The binder covered a largely helical face of the target, a hemerythrin-like domain-containing protein from Actinomycetes. Leucines and aromatic residues lined this face, with arginines along one edge and an acidic loop near the C-terminus.

Target sequence: MEPHPSTSDQAFLADLRRHRAELRESMSALEDALAAPATAPPWAPRLHAALVELAADFRTHIDITEGPNGLYSDLLKTSPRLSESVASLIREHALICRQVDNLLARVTASDGIEDVDRVRDLGMAILGRLVRHRQRGSDLVFEAYEFDIGGET

Starting binder, an 88-residue miniprotein: MNKKKKKKIIKKYLKEFEEILDNEKDPKEALKLALKILKKIPGVNSTERTKRIAKALSKVSEDGSPNIIAFVILSVEDFIKEEVKKYE

Predicted structure:
């Protein structure tokens, strides 16, 4: 009596895997751009491009998690008690978006980048938050299935 | 104890995991195979987080929606990749 996957379920797994890989790649590209020597002429343009790609890939993550029939909707159907934890993850999505937008504004400022170390610190903080955010999401799903589906044993 | 040998074993199982994801058309069967691989990785079953992952995988294979199954499978892949990096 187990449900069987449809063709759309197989396509969904492959699509989700691709999107997660794209986000990992844009995070890595941002890290590399931040680390590059700031005296090299393409530093600011490279950093700008990496931030644009990260913003786009993160919007896709938000769609997959917060969207209709997304991960968070399914999770709350299984585990309504996790509503505050899900809300916290959603608030963190907004925070990450603000951090990326603020850094983009600094990188594209007409006066140029005045404080390279500050830009690097802000960029590394975004990356650290993204790593922790991803782990929090995974742990929440594992918590839901540890307590709500099989009981609290 | 030998970090090089442990890294090689974990890399072997990561490759097997990725081959399952590349070739298996049924996400539920992919999850069952991934659980078997996770149980074989040395040291992985001994941490508190890993024990929670293994327990969750068993329950997800019985009751999970397609979204949840996909997310769990891919979270396990990410976890194994992170374990490999610890032994660089």
């Amino acid at each position: 009596m187990e449900p069987h996957p449809s063709t759309s379920d197989q396509a969904f797994l492959a699509d989700l895997r691709r999107h997660r890989a794209e986000l990992r790649e844009s995070m890595s590209a941002l890290e590399d751009a931040l680390a590059a020597p700031a005296t090299a002429p393409p530093w600011a343009p490279r950093l700008h491009a990496a931030l644009v790609e990260l913003a786009a890939d993160f919007r896709t993550h938000i769609d997959i998690t917060e969207g209709p029939n997304g991960l968070y909707s399914d999770l709350l159907k299984t585990s309504p008690r996790l509503s505050e934890s899900v809300a916290s993850l959603i608030r963190e999505h907004a925070l990450i978006c603000r951090q990326v937008d603020n850094l983009l504004a600094r990188v594209t400022a007409s006066d140029g980048i005045e404080d390279v170390d500050r830009v690097r610190d802000l960029g590394m903080a975004i990356l650290g938050r993204l790593v922790r955010h991803r782990q929090r999401g995974s742990d929440l799903v594992f918590e839901a299935y540890e307590f709500d589906i099989g009981g609290e044993t | 104890m030998n970090k090089k040998k442990k890294k090689k074993i974990i890399k072997k199982y990561l490759k097997e995991f990725e081959e399952i994801l590349d070739n298996e058309k049924d996400p539920k069967e992919a999850l069952k195979l991934a659980l078997k691989i996770l149980k074989k990785i040395p040291g992985v079953n001994s941490t508190e987080r890993t024990k929670r992952i293994a327990k969750a995988l068993s329950k997800v294979s019985e009751d999970g929606s397609p979204n949840i199954i996909a997310f769990v499978i891919l979270s396990v892949e990410d976890f194994i990749k992170e374990e490999v990096k610890k032994y660089e």

Binder helix 4 lay across target F12, L13, L16, L71 and V141, while helix 3 rested on target F142 and Y145. All structures and binding effects here were computed, and none is an experimental finding. Each step made one or more changes to the template, meaning the best binder so far.

## Step 1: K59N

Versus the starting template, the K59N variant was predicted to be the stronger binder. In helix 3, the lysine had only packed against target Y145. Asparagine kept that contact and hydrogen-bonded to the backbone of target Y145 and F147, while binder K55 gained a salt bridge to target D148. A short amide probably suited the exposed backbone here. N59 joined the template.

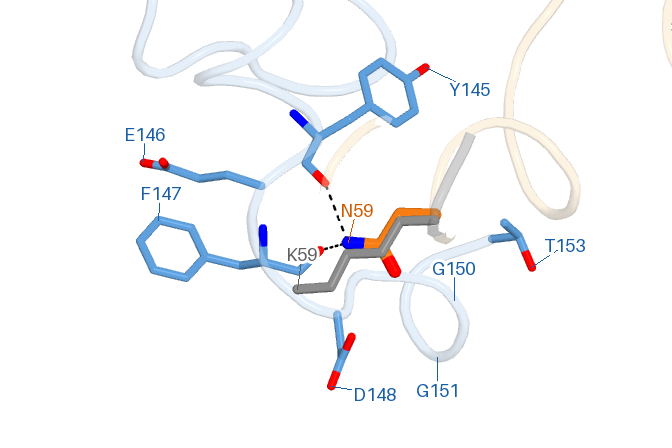
K59N near target Y145, E146 and F147, with the old side chain gray, the new one orange and target residues blue. In every panel, a dashed line is a polar contact in that particular model; the description keeps to bonds found in a majority of the models.

## Step 2: A70Y/S75W

The predicted effect of A70Y/S75W, both in helix 4, was an improvement. Tyrosine kept alanine's contacts with target F12 and L13 and reached D9, hydrogen-bonding to its backbone. Tryptophan gave up serine's hydrogen bond to target S138 but still lay against F142. Larger rings may have buried more surface, though this step could not apportion the credit. Both changes were kept.

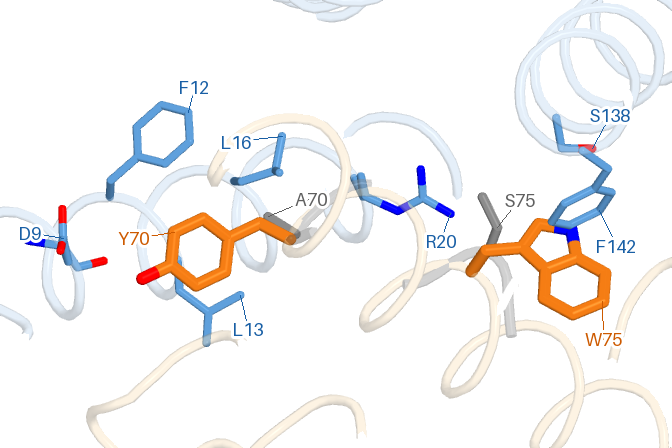
A70Y/S75W with target D9, F12, L13, S138 and F142.

## Step 3: W75M

Under W75M, the modelled interface became much weaker. Methionine touched target S138 and V141 as well as F142, while binder F71 lost S138. Touching more residues was no help, perhaps because a flexible chain could not replace a broad, rigid ring against F142. W75 stayed.

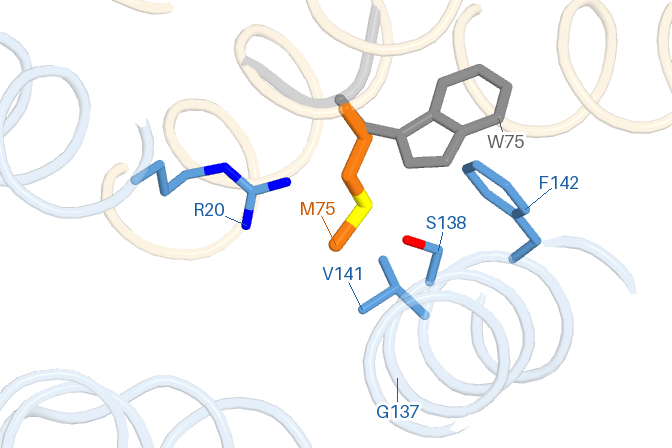
W75M beside target S138, V141 and F142.

## Step 4: A56Q/V72I

With A56Q/V72I, the binder was predicted to hold the target far more loosely. In helix 3, alanine had nestled against target F142, Y145 and E146; glutamine traded this for a hydrogen bond to the F142 backbone. In helix 4, isoleucine packed on target V141, which valine had only grazed. Binder N59 also lost its bond to target F147. Either change could have been responsible, and neither was kept.

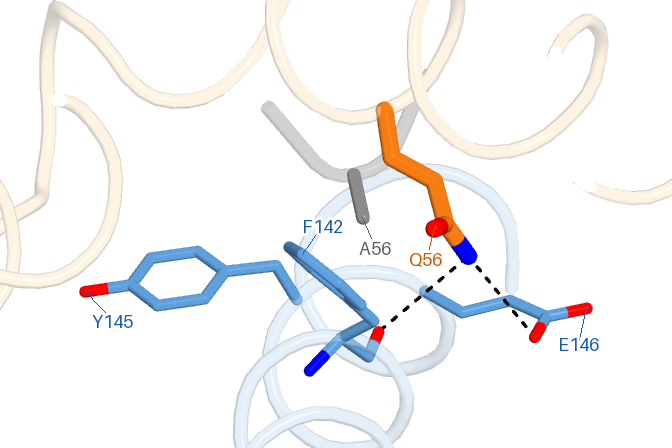
A56Q, from the A56Q/V72I variant, with target F142, Y145 and E146.

## Step 5: A56Q

Against A56Q alone, the template remained the better binder in the model. Glutamine retained only target F142 of alanine's three partners, and binder I53 lost that ring. The site probably needed a small residue to let helix 3 sit close. The milder loss hinted that V72I had added to the previous penalty.

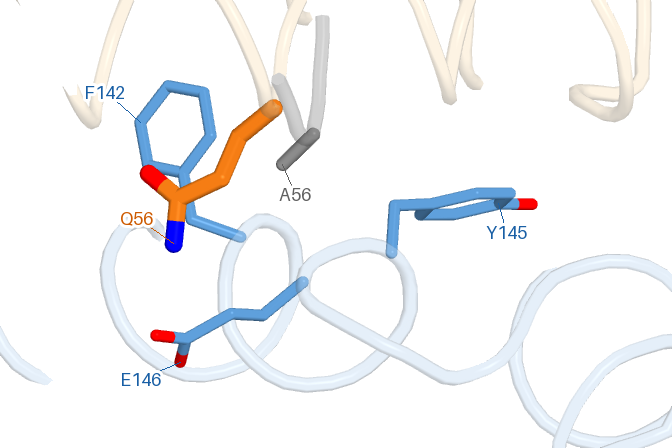
A56Q with target F142, Y145 and E146.

## Step 6: E18D/A56Q

The E18D/A56Q variant was predicted to be a weaker binder than the template. In helix 1, aspartate formed a salt bridge with target R17, which glutamate had hardly reached. Glutamine left alanine's site for target F147 and D148, and binder R49 and R52 exchanged their salt bridges for bonds to the target backbone. The new contacts apparently did not repay this rearrangement, so the pair was dropped.

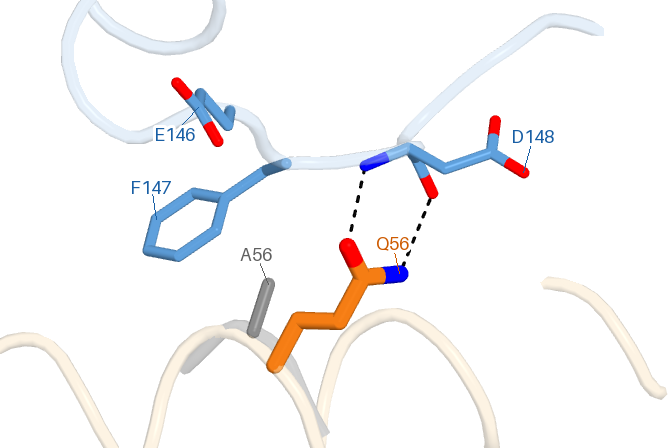
A56Q near target E146, F147 and D148, with the old binder superimposed on the new pose.

## Step 7: F71L

The computed effect of F71L was a reduction in binding. In helix 4, phenylalanine had spanned target L71, S138 and V141. Leucine kept target L71 but met L16 and R20 instead of the other two, and binder R49 lost its salt bridge to target D139. The ring's reach seemed to matter beyond simple hydrophobicity, and F71 stayed.

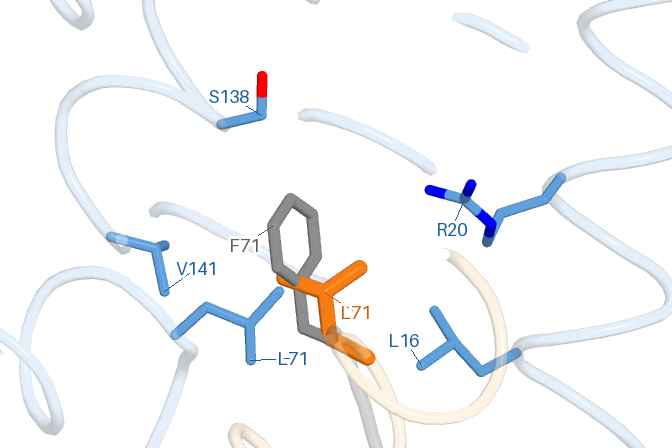
Binder F71L among target L16, R20, L71, S138 and V141.

## Step 8: L21V/A56Q

Under L21V/A56Q, the predicted interface became weaker. In helix 1, valine kept leucine's contact with target R17 and added L13, but the backbone hydrogen bond to Q10 disappeared. Glutamine packed and hydrogen-bonded at target F142, again forfeiting Y145 and E146. The result resembled A56Q alone, which said little about valine. Neither was adopted.

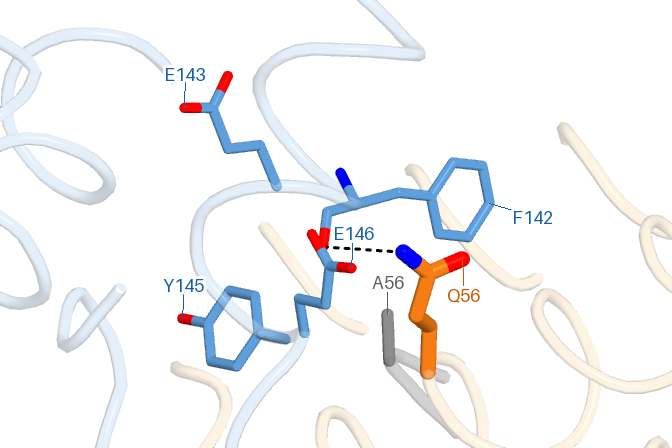
A56Q, from the L21V/A56Q variant, near target F142, Y145 and E146.

## Step 9: I69T/W75M

With I69T/W75M, the design was expected to bind much more loosely. Binder position 69, in helix 4, made no lasting target contact as either residue. Methionine lay against target S138 and V141, leaving tryptophan's partner F142. Since W75M alone had also fared badly, it could account for the loss. The template was unchanged.

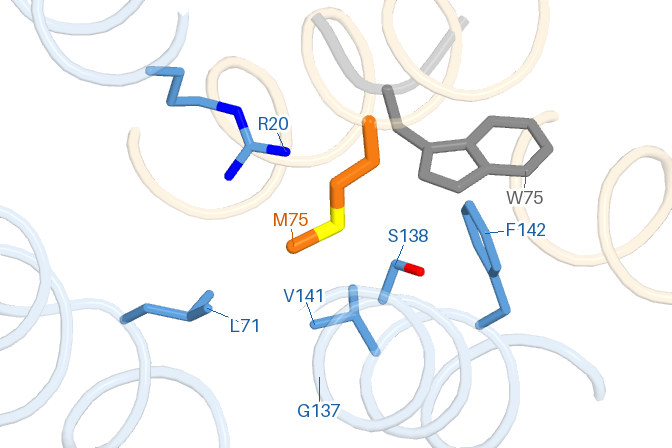
W75M, from the I69T/W75M variant, near target S138, V141 and F142.

## Step 10: K25Y

Given K25Y, the template was roughly matched in predicted binding. Tyrosine, in the loop after helix 1, rested on target Q10, which lysine had just brushed. A contact at this polar rim probably buried too little to matter, and K25 was retained.

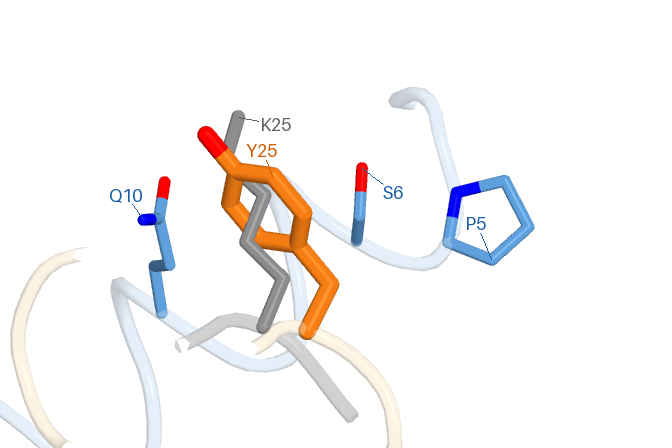
K25Y near target P5, S6 and Q10.

## Step 11: S65A

The S65A variant was predicted to be about as good a binder as the template. In the loop before helix 4, serine's hydrogen bond to target D74 gave way to simple packing, and the binder backbone bonded to target Y145. Binder N67 still hydrogen-bonded to target D74, which may have made the hydroxyl dispensable. S65 stayed.

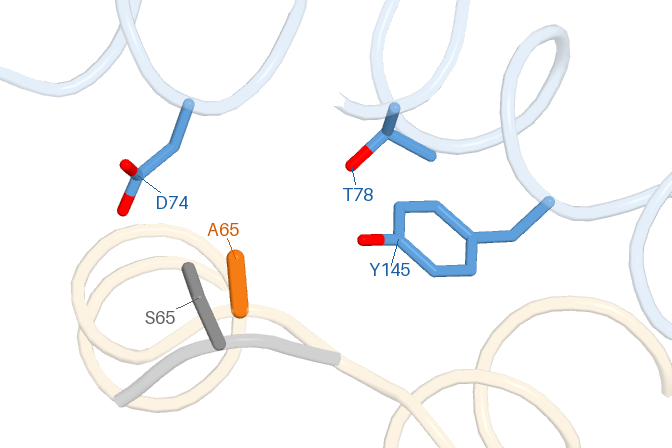
S65A with target D74, T78 and Y145.

## Step 12: L74V/W75Q

The modelled effect of L74V/W75Q was a large reduction in binding. In helix 4, valine kept leucine's contacts with target L16, R17 and R20 but lost L13. Glutamine touched target S138 and F142, yet, like methionine, offered no ring. Losing tryptophan was a plausible cause, though the shorter valine may have contributed. Both changes were discarded.

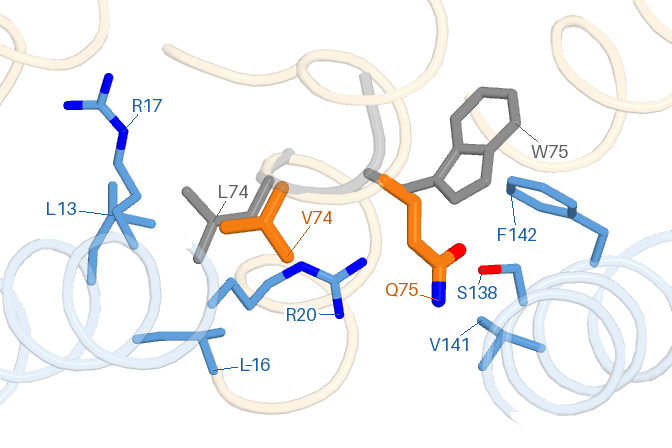
L74V/W75Q with target L13, L16, R17, R20, S138 and F142.

## Step 13: D63M/E77Y

Under D63M/E77Y, the computed interface became neither clearly stronger nor weaker. In helix 3, methionine packed on target F147, whereas aspartate had only skimmed Y145 and I149. In helix 4, tyrosine gave up glutamate's salt bridge and scarcely touched target R17. Gain and loss may have cancelled, or both may have been minor. The template stood.

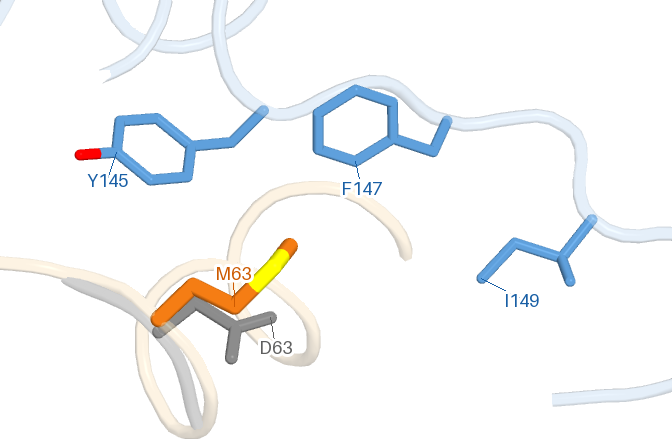
D63M, from the D63M/E77Y variant, near target Y145, F147 and I149.

## Step 14: A56Q/W75M

With A56Q/W75M, the binder was predicted to grip the target far more loosely. Glutamine again kept only target F142, and methionine touched S138 and F142 in place of the ring. Binder I53 lost target F142, and binder R49 and R52 lost their salt bridges. Two individually unfavorable changes did not rescue each other, and neither was kept.

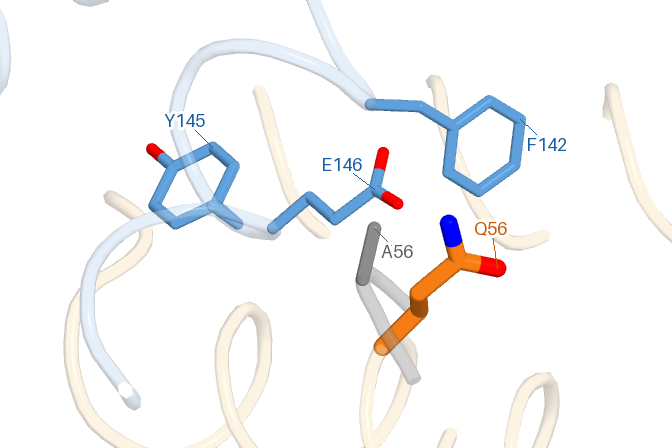
A56Q, from the A56Q/W75M variant, with target F142, Y145 and E146.

## Step 15: Y70T

Given Y70T, the template was about equalled as a binder in the model. Threonine lost tyrosine's packing and hydrogen bond at target D9, but kept F12 and L13 and added L16. The ring thus appeared unnecessary here, pointing to S75W as the likelier source of the gain in step 2. Y70 stayed.

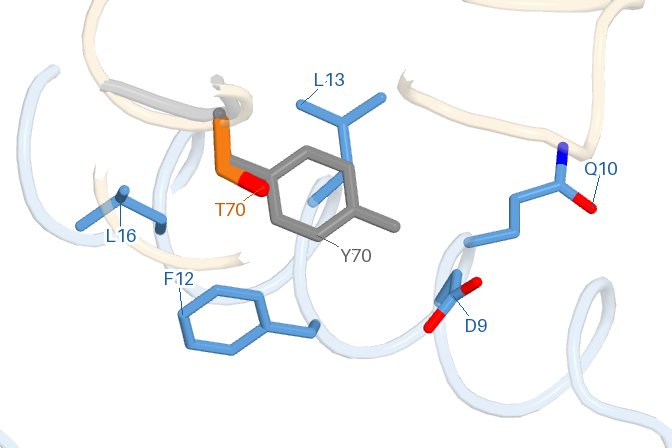
Y70T among target D9, F12, L13 and L16.

## Step 16: I68W

Versus the template, the I68W variant was predicted to be a much weaker binder. In helix 4, isoleucine had fitted among target L71, D74, L75 and Y145. Tryptophan kept the last three, added V141 and hydrogen-bonded to the target L71 backbone. However, binder R49, A56 and N59 each lost an interaction, suggesting that its bulk disturbed helix 3. I68 was retained.

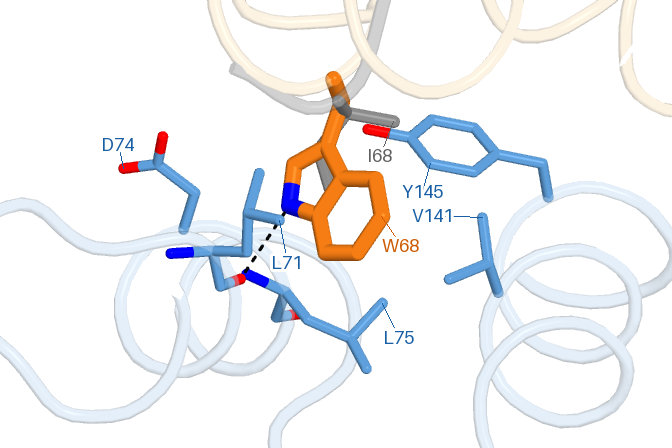
I68W among target L71, D74, L75, V141 and Y145.

## What the predictions favored

The best design was the template from step 2, carrying K59N/A70Y/S75W. It had a confidently modelled interface and was predicted to bind far better than the starting binder.

Final sequence: MNKKKKKKIIKKYLKEFEEILDNEKDPKEALKLALKILKKIPGVNSTERTKRIAKALSNVSEDGSPNIIYFVILWVEDFIKEEVKKYE

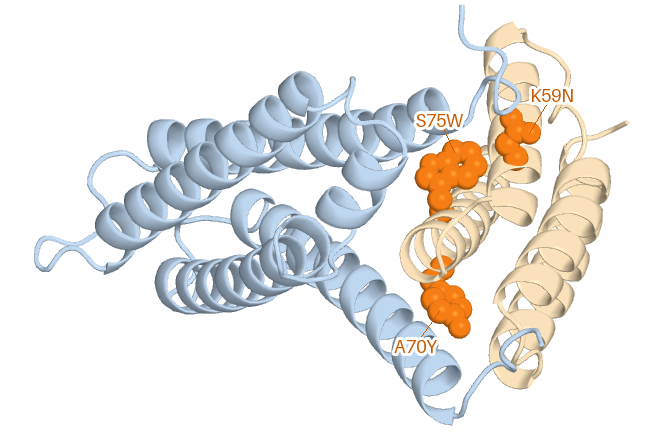
The final complex, with the target pale blue, the binder pale orange and the side chains that differ from the start as orange spheres.

On binder helix 4, the predictions favored tryptophan at 75 against target F142, phenylalanine at 71 reaching target S138 and V141, and the compact isoleucine at 68 beside target L75 and Y145. On helix 3, they favored alanine at 56 and asparagine at 59, which bonded to the backbone of target Y145 and F147.

Binder L74 covered target L13 and L16, and binder R49, R52, E77 and D78 paired with target D139, E146, R17 and R20, respectively, though none was changed alone. Binder positions 25, 65 and 70 tolerated the alternatives tried.

The changes to avoid, by these predictions, were added bulk at binder 56 or 68, leucine at 71 and a flexible chain at 75. Matching the side chain to the available space appeared to matter more than adding contacts.